# Side-chain swaps in a nanobody against McrB

The target was mitomycin resistance protein McrB from Streptomyces lavendulae.

Target sequence: MTSSDGSDLTTLVNVGRSVARYFERIGITEIAQLRDRDPVELYERMSAAFGQRLDPCLLDTVMSAVDQAEGLPARPWWHYTPERKRLLAGEGHDRAGGTAGEGTA

Starting nanobody, numbered sequentially along the chain: EVQLVESGGGVVQPGGSLRLSCAASGFTEPVRLSAWYRQAAGIERELIASISKKGGAIYVDSVKGRFTISRDNSENTMYLQMNSLRAEDTGLYYCARFIFLGRYVIYWGQGTLVTVSS

A model of the two together, with the target as the first chain:
Amino acid sequence: MTSSDGSDLTTLVNVGRSVARYFERIGITEIAQLRDRDPVELYERMSAAFGQRLDPCLLDTVMSAVDQAEGLPARPWWHYTPERKRLLAGEGHDRAGGTAGEGTA
Amino acid sequence: EVQLVESGGGVVQPGGSLRLSCAASGFTEPVRLSAWYRQAAGIERELIASISKKGGAIYVDSVKGRFTISRDNSENTMYLQMNSLRAEDTGLYYCARFIFLGRYVIYWGQGTLVTVSS
């Protein structure tokens, strides 16, 4: 908590410049801001900031980033894919996010 | 029917303060995220602050420390307290509420104009 492991998000495994920009668009610029965060909620905020439902594989990377901020071992992003698929299936997410009035809504 | 109504915009000098309100009615589904956006002339609408029950408030760097998002006890009204206003804060301010429960649905307000001018 006290000092971040370098405040730059790109020091996290799986977080390059383009992933860091997704975090920055919602106001997360430091590793400490990831602690106690729900990765699905962060992904939802990113989708809101970009005005569209983002690629679900981004959520794998967000899950990895949150784990690393909480002190868990770094893992390749694809280790998160089975859990991410279970999370999104449990929430009933449709693959393509529609606008108001689209699809099942 | 769902409605979001912003109010509190106006003209203010640099360094001044404004408090925006966003009154919500007609929502029957849980809201996952509520947010404020701003749109300056010639620029796409940008997210500046967001809030959820579980995850709390998150601010973009350009407003962090100057703006505060909050909700009243009923959570039917959301606020944006804007302090230390600058000319670059001029624009239309929109509130939004998001339903993410199996779909991506955004409800928008009409916008309230904030002008920061000397």
């Amino acid at each position: 908590m006290t000092s971040s492991d370098g405040s730059d998000l790109t020091t996290l495994v799986n977080v390059g410049r383009s992933v860091a920009r997704y975090f920055e668009r919602i106001g997360i610029t430091e590793i400490a801001q990831l602690r106690d965060r729900d990765p699905v909620e962060l992904y939802e905020r990113m989708s809101a900031a970009f005005g569209q439902r983002l690629d679900p594989c981004l959520l794998d990377t967000v899950m990895s980033a949150v784990d690393q901020a909480e002190g868990l071992p770094a893992r390749p992003w694809w280790h998160y894919t089975p859990e991410r698929k279970r999370l999104l299936a449990g929430e009933g997410h449709d693959r393509a996010g529609g606008t108001a009035g689209e699809g099942t809504a | 029917e769902v409605q979001l109504v912003e109010s509190g915009g106006g003209v203010v000098q640099p360094g001044g303060s404004l408090r925006l309100s966003c009154a919500a009615s007609g929502f029957t589904e849980p809201v996952r995220l509520s947010a404020w956006y701003r749109q300056a002339a010639g620029i796409e609408r940008e997210l500046i602050a967001s809030i959820s029950k579980k995850g709390g408030a998150i601010y973009v760097d350009s407003v962090k420390g100057r703006f505060t998002i909050s909700r009243d006890n009923s959570e039917n009204t959301m606020y944006l307290q804007m302090n230390s206003l600058r000319a670059e804060d001029t624009g239309l301010y929109y509130c939004a509420r998001f339903i993410f429960l199996g779909r991506y649905v955004i409800y928008w307000g009409q916008g309230t104009l904030v002008t920061v001018s000397s």

No experiment stands behind these structures or binding outcomes; all are predictions.

## 1. R103E

Judged against the starting design, the first incumbent, R103E conferred greatly diminished predicted binding. In the binder's CDR3, R103 had only grazed target R53, and the glutamate found no stable partner. The pose shifted, and binder I58 lost its packing against target G27 and I28. The arginine's marginal contact does not explain so large a loss.

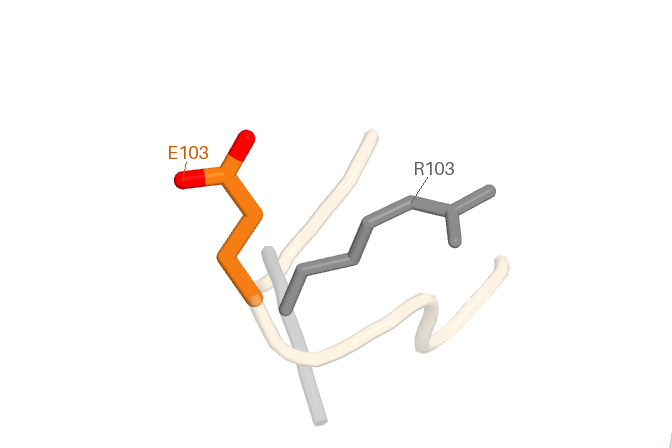
R103E with the old binder overlaid on the new pose, the old side chain gray and the new orange; target residues, blue in other close-ups, are too distant to draw. These views use one predicted model apiece and draw its polar contacts as dashes; the discussion ignores those that don't recur across predictions.

## 2. G56E

G56E in the binder's CDR2 was predicted to be on par with the incumbent, which stayed. The glutamate sat near the like charge of target E41 but kept glycine's backbone hydrogen bond to target R45. A main-chain bond needs no particular side chain, which may explain the tolerance.

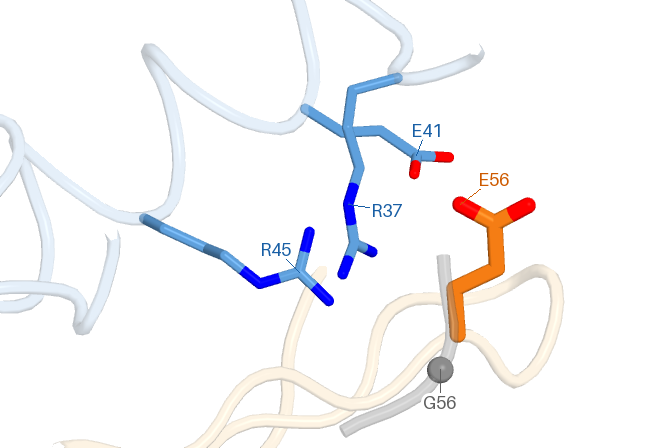
G56E with target R37, E41 and R45.

## 3. Y104F

Where Y104F was made, predicted affinity climbed, and this variant became the incumbent. The CDR3 tyrosine had hydrogen-bonded to the backbone of target S47 and Q52. Phenylalanine, lacking the hydroxyl, gave up those bonds but still lay against target S47, G51 and Q52, and now reached R53. This patch seems to value the ring's fit above the hydroxyl's bonds.

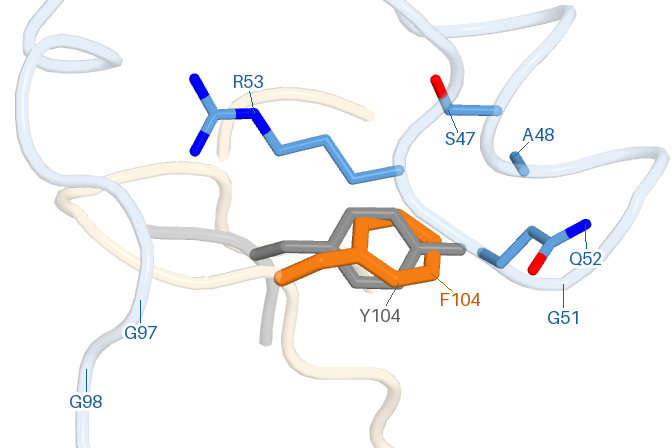
Y104F with target residues including S47, G51, Q52 and R53.

## 4. F98I, L101S, G102R and R103E

Carrying F98I, L101S, G102R and R103E, the binder was expected to attach slightly more firmly, and all these CDR3 swaps were kept. Binder I98 packed against target A48 as phenylalanine had. Binder position 101 traded packing on target G92 for a backbone hydrogen bond to R53, while position 102 lost its backbone bonds to both. Binder E103 only brushed target R53.

No single swap can take the credit. R103E had fared very badly alone, so its effect apparently depended on the surrounding sequence.

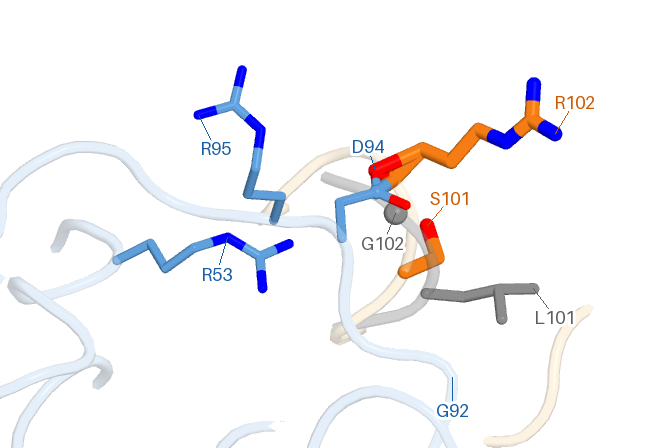
G102R and L101S with target R53, G92, D94 and R95.

## 5. G56Y

Against the target, the G56Y form was predicted to perform worse than the incumbent. Tyrosine kept the backbone bond to target R45 and added packing and a hydrogen bond with target R37. However, binder A57 lost its backbone bond to that same R37, and binder K54 lost its salt bridge to target D38. The bulky ring may have gained contacts at its neighbours' expense.

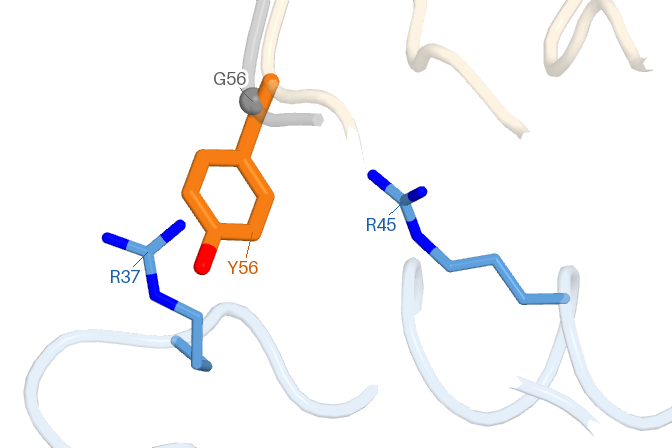
G56Y with target R37 and R45.

## 6. S50D, K54Y, G56E and F100Y

Computed affinity following S50D, K54Y, G56E and F100Y turned out far lower, and the binder could not be placed reliably. K54Y removed the charge that had paired with target D38, while the new acids entered a loop facing target D38 and E41. Repulsion is plausible, though G56E alone had been tolerated earlier.

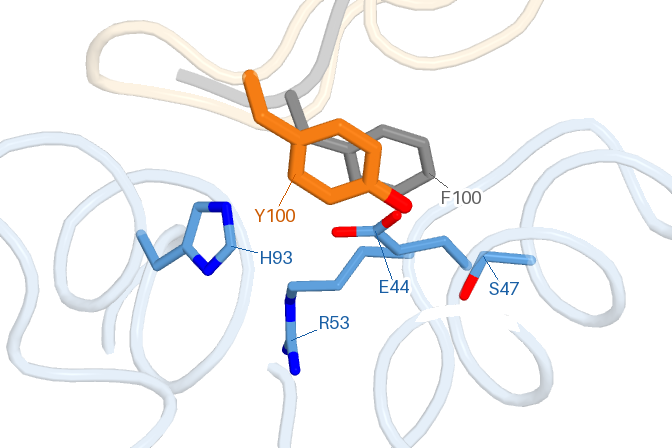
F100Y with target E44, S47, R53 and H93.

## 7. I58Y

Judged against the incumbent, I58Y conferred much weaker predicted binding. The CDR2 isoleucine had nestled among target G27, I28, R37 and R45. Tyrosine reached target L42 and hydrogen-bonded to R37 but left G27, and binder L47, K54 and A57 each lost a contact. The site probably suits a compact branched side chain better than a long aromatic one.

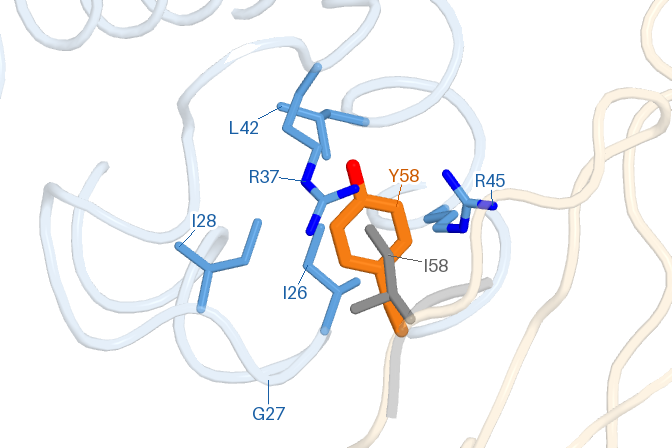
I58Y with target I26, G27, I28, R37, L42 and R45.

## 8. G56Q

With G56Q, the binder was predicted to match the incumbent, and the swap was not kept. The backbone bond to target R45 survived again. The salt bridge from binder K54 to target D38 disappeared here too, so its loss alone is unlikely to explain G56Y. Flexible side chains seem easier to accommodate here than a rigid ring.

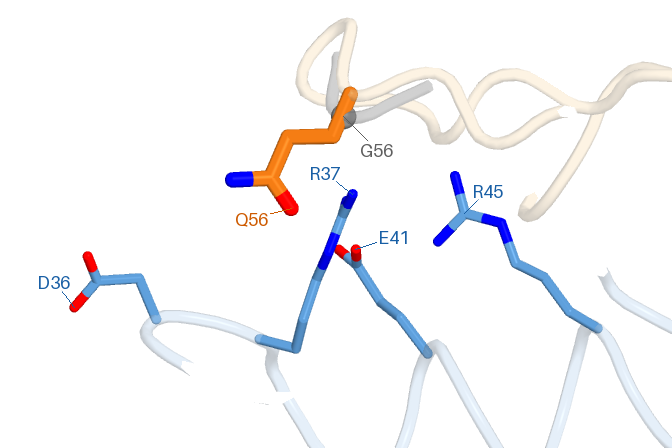
G56Q with target D36, R37, E41 and R45.

## 9. A57I

Where A57I was made, modelled affinity edged upward, giving a new incumbent. At this CDR2 position, both alanine and isoleucine hydrogen-bonded to target R37 through the backbone. No new contact explains the small gain, though a beta-branched residue might steady the local main chain.

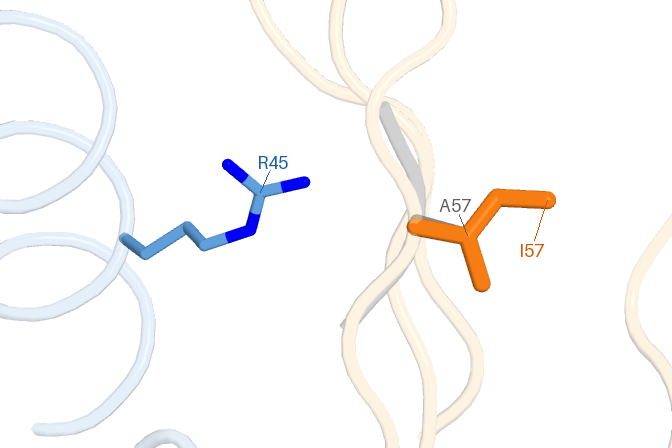
A57I with target R45.

## 10. I106L

Carrying I106L, the binder was expected to attach about as firmly as the incumbent, which remained. The CDR3 isoleucine had skimmed target A48 and G51. Leucine packed against target A48 and T104, with a backbone hydrogen bond to the latter. T104 lies in the target's glycine-rich tail, whose likely mobility may make such contacts worth little.

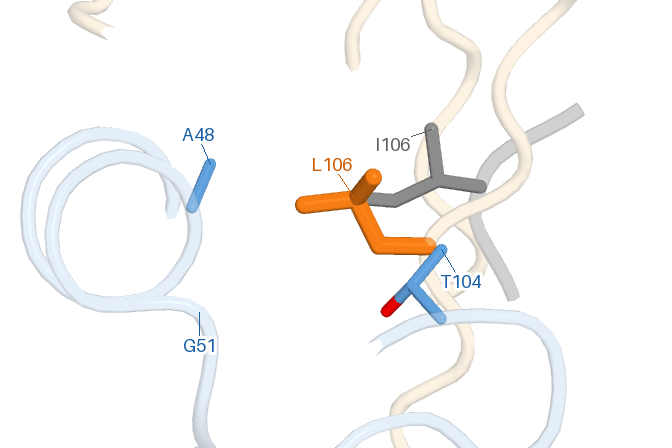
I106L with target A48, G51 and T104.

## 11. R32Y, L33W, S50Q and I58L

The form with R32Y, L33W, S50Q and I58L performed far worse than the incumbent in prediction, yielding no trustworthy pose. Binder R32 had formed salt bridges with target E44 and E91, while binder L33, S50 and I58 had all met target R45. Reshaping so much of that arginine's surroundings may have crowded it out, but no swap can be singled out.

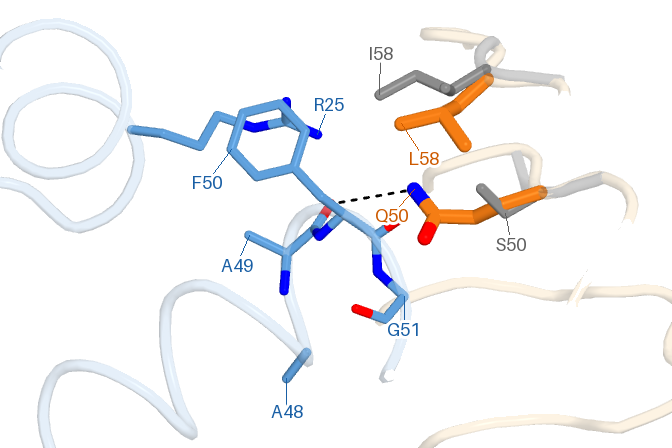
I58L and S50Q, with the old binder overlaid on the new pose, near target R25, A48, A49, F50 and G51.

## 12. F100H

Predicted affinity following F100H turned out lower. The CDR3 phenylalanine had rested against target E44, S47, R53 and H93, whereas histidine held no lasting contact. Binder R32 also lost its salt bridge to target E91. A smaller, more polar ring probably covers this surface less well.

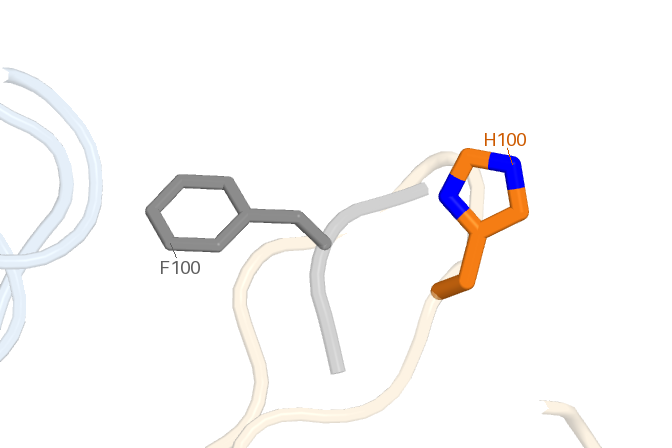
F100H, with the old binder overlaid on the new pose and no target residue near enough to draw.

## 13. S50D, I51Q, S52E and F104Y

Judged against the incumbent, S50D, I51Q, S52E and F104Y together conferred sharply diminished predicted binding and left the pose uncertain. Binder S52 had hydrogen-bonded to target E41, so a glutamate there could be repelled. F104Y also undid an earlier gain, and S50D replaced a hydrogen-bond partner of target R45. Their shares of the loss cannot be separated.

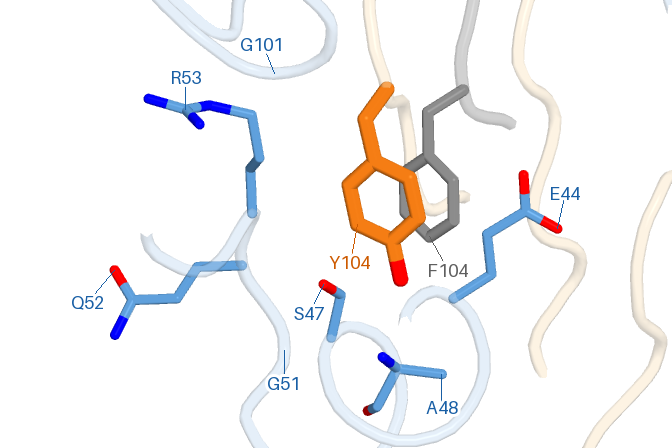
F104Y with target residues including S47, G51, Q52 and R53.

## 14. S52D, I57W, F100N and S101H

S52D, I57W, F100N and S101H made what was predicted to be a far poorer binder than the incumbent. Binder D52 gained a salt bridge to target R45 but put a negative charge beside target E41, serine's former hydrogen-bond partner. Binder N100 retained only target H93 from phenylalanine's broad footprint, and binder H101 lost the backbone bond to target R53. Binder W57 preserved its bond to target R37. Repulsion and lost packing may both have contributed.

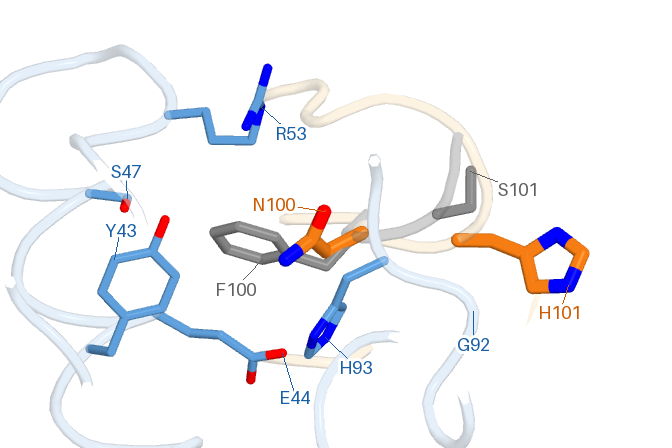
F100N and S101H with target Y43, E44, S47, R53, G92 and H93.

## 15. K54R

Where K54R was made, predicted affinity was preserved, and the incumbent kept its lysine. That CDR2 residue had paired with target D38 and leaned on E41; arginine formed salt bridges with target D38, E41 and E91. Extra bridges may have added little because charged groups must shed water to pair.

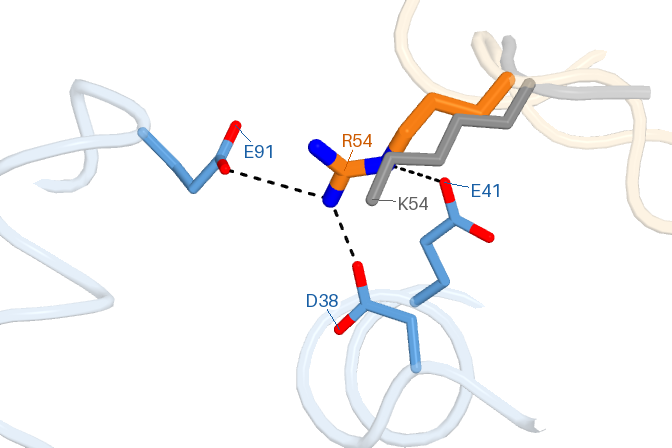
K54R with target D38, E41 and E91.

## 16. R32M

Carrying R32M, the binder was expected to hold on with about equal firmness, so the incumbent stood. This CDR1 swap removed the salt bridges to target E44 and E91 but preserved packing against E44. That packing may have sufficed, or a new bridge from binder K53 to target D94 may have compensated.

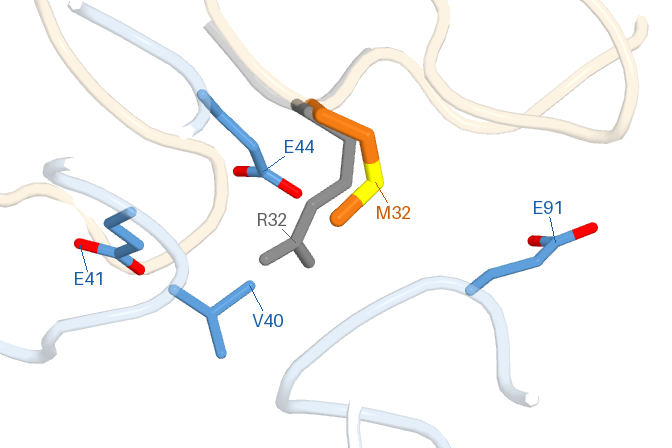
R32M with target V40, E41, E44 and E91.

## 17. S50Y, I98M, F100L and S101R

Against the target, the form with S50Y, I98M, F100L and S101R was predicted to perform far worse than the incumbent, and no dependable pose emerged. Tyrosine replaced a small serine bonded to target R45, and leucine replaced the ring lying against target E44, S47, R53 and H93. Crowding and poorer packing are possible causes, though the other swaps may also have mattered.

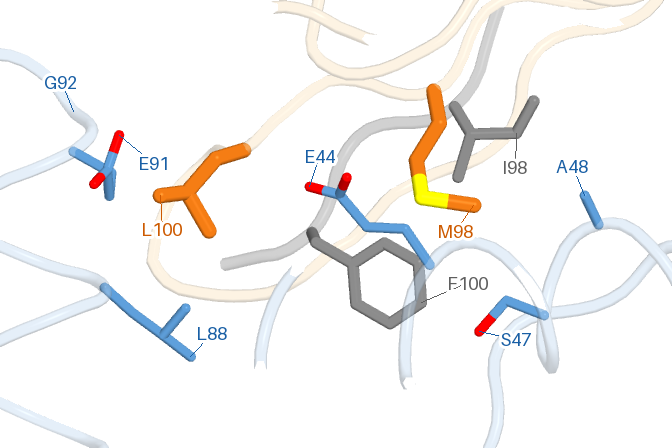
F100L and I98M, with the old binder overlaid on the new pose, near target E44, S47, A48, L88, E91 and G92.

## What the predictions favor

Variant 9 was the best design overall, with far better predicted binding than the start and a confidently modelled interface. It carried A57I, F98I, L101S, G102R, R103E and Y104F.

Final sequence: EVQLVESGGGVVQPGGSLRLSCAASGFTEPVRLSAWYRQAAGIERELIASISKKGGIIYVDSVKGRFTISRDNSENTMYLQMNSLRAEDTGLYYCARIIFSREFVIYWGQGTLVTVSS

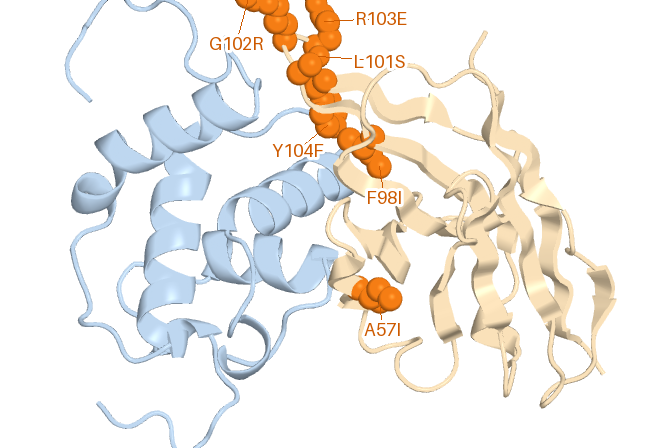
The final complex, with the target pale blue, the binder pale orange and side chains that differ from the start as orange spheres.

In the binder's CDR3, the predictions favored phenylalanine at 100 and 104, covering the target surface around S47 and R53. In CDR2, they favored isoleucine at 58 against target G27, I28, R37 and R45, and slightly preferred isoleucine to alanine at 57. The best design also kept small serines at 50 and 52, hydrogen-bonded to target R45 and E41 respectively. Every variant replacing either serine fared far worse, though always alongside other swaps.

Other binder positions allowed more choice: lysine or arginine at 54 facing target D38, arginine or methionine at 32 against target E44, and glycine or a flexible polar residue at 56. The predictions argued against tyrosine at binder positions 56, 58 and 104, histidine at 100 and, less certainly, acids at 50 and 52 or bulk at 50. Added contacts alone were a poor guide, especially when they displaced those of neighbouring residues.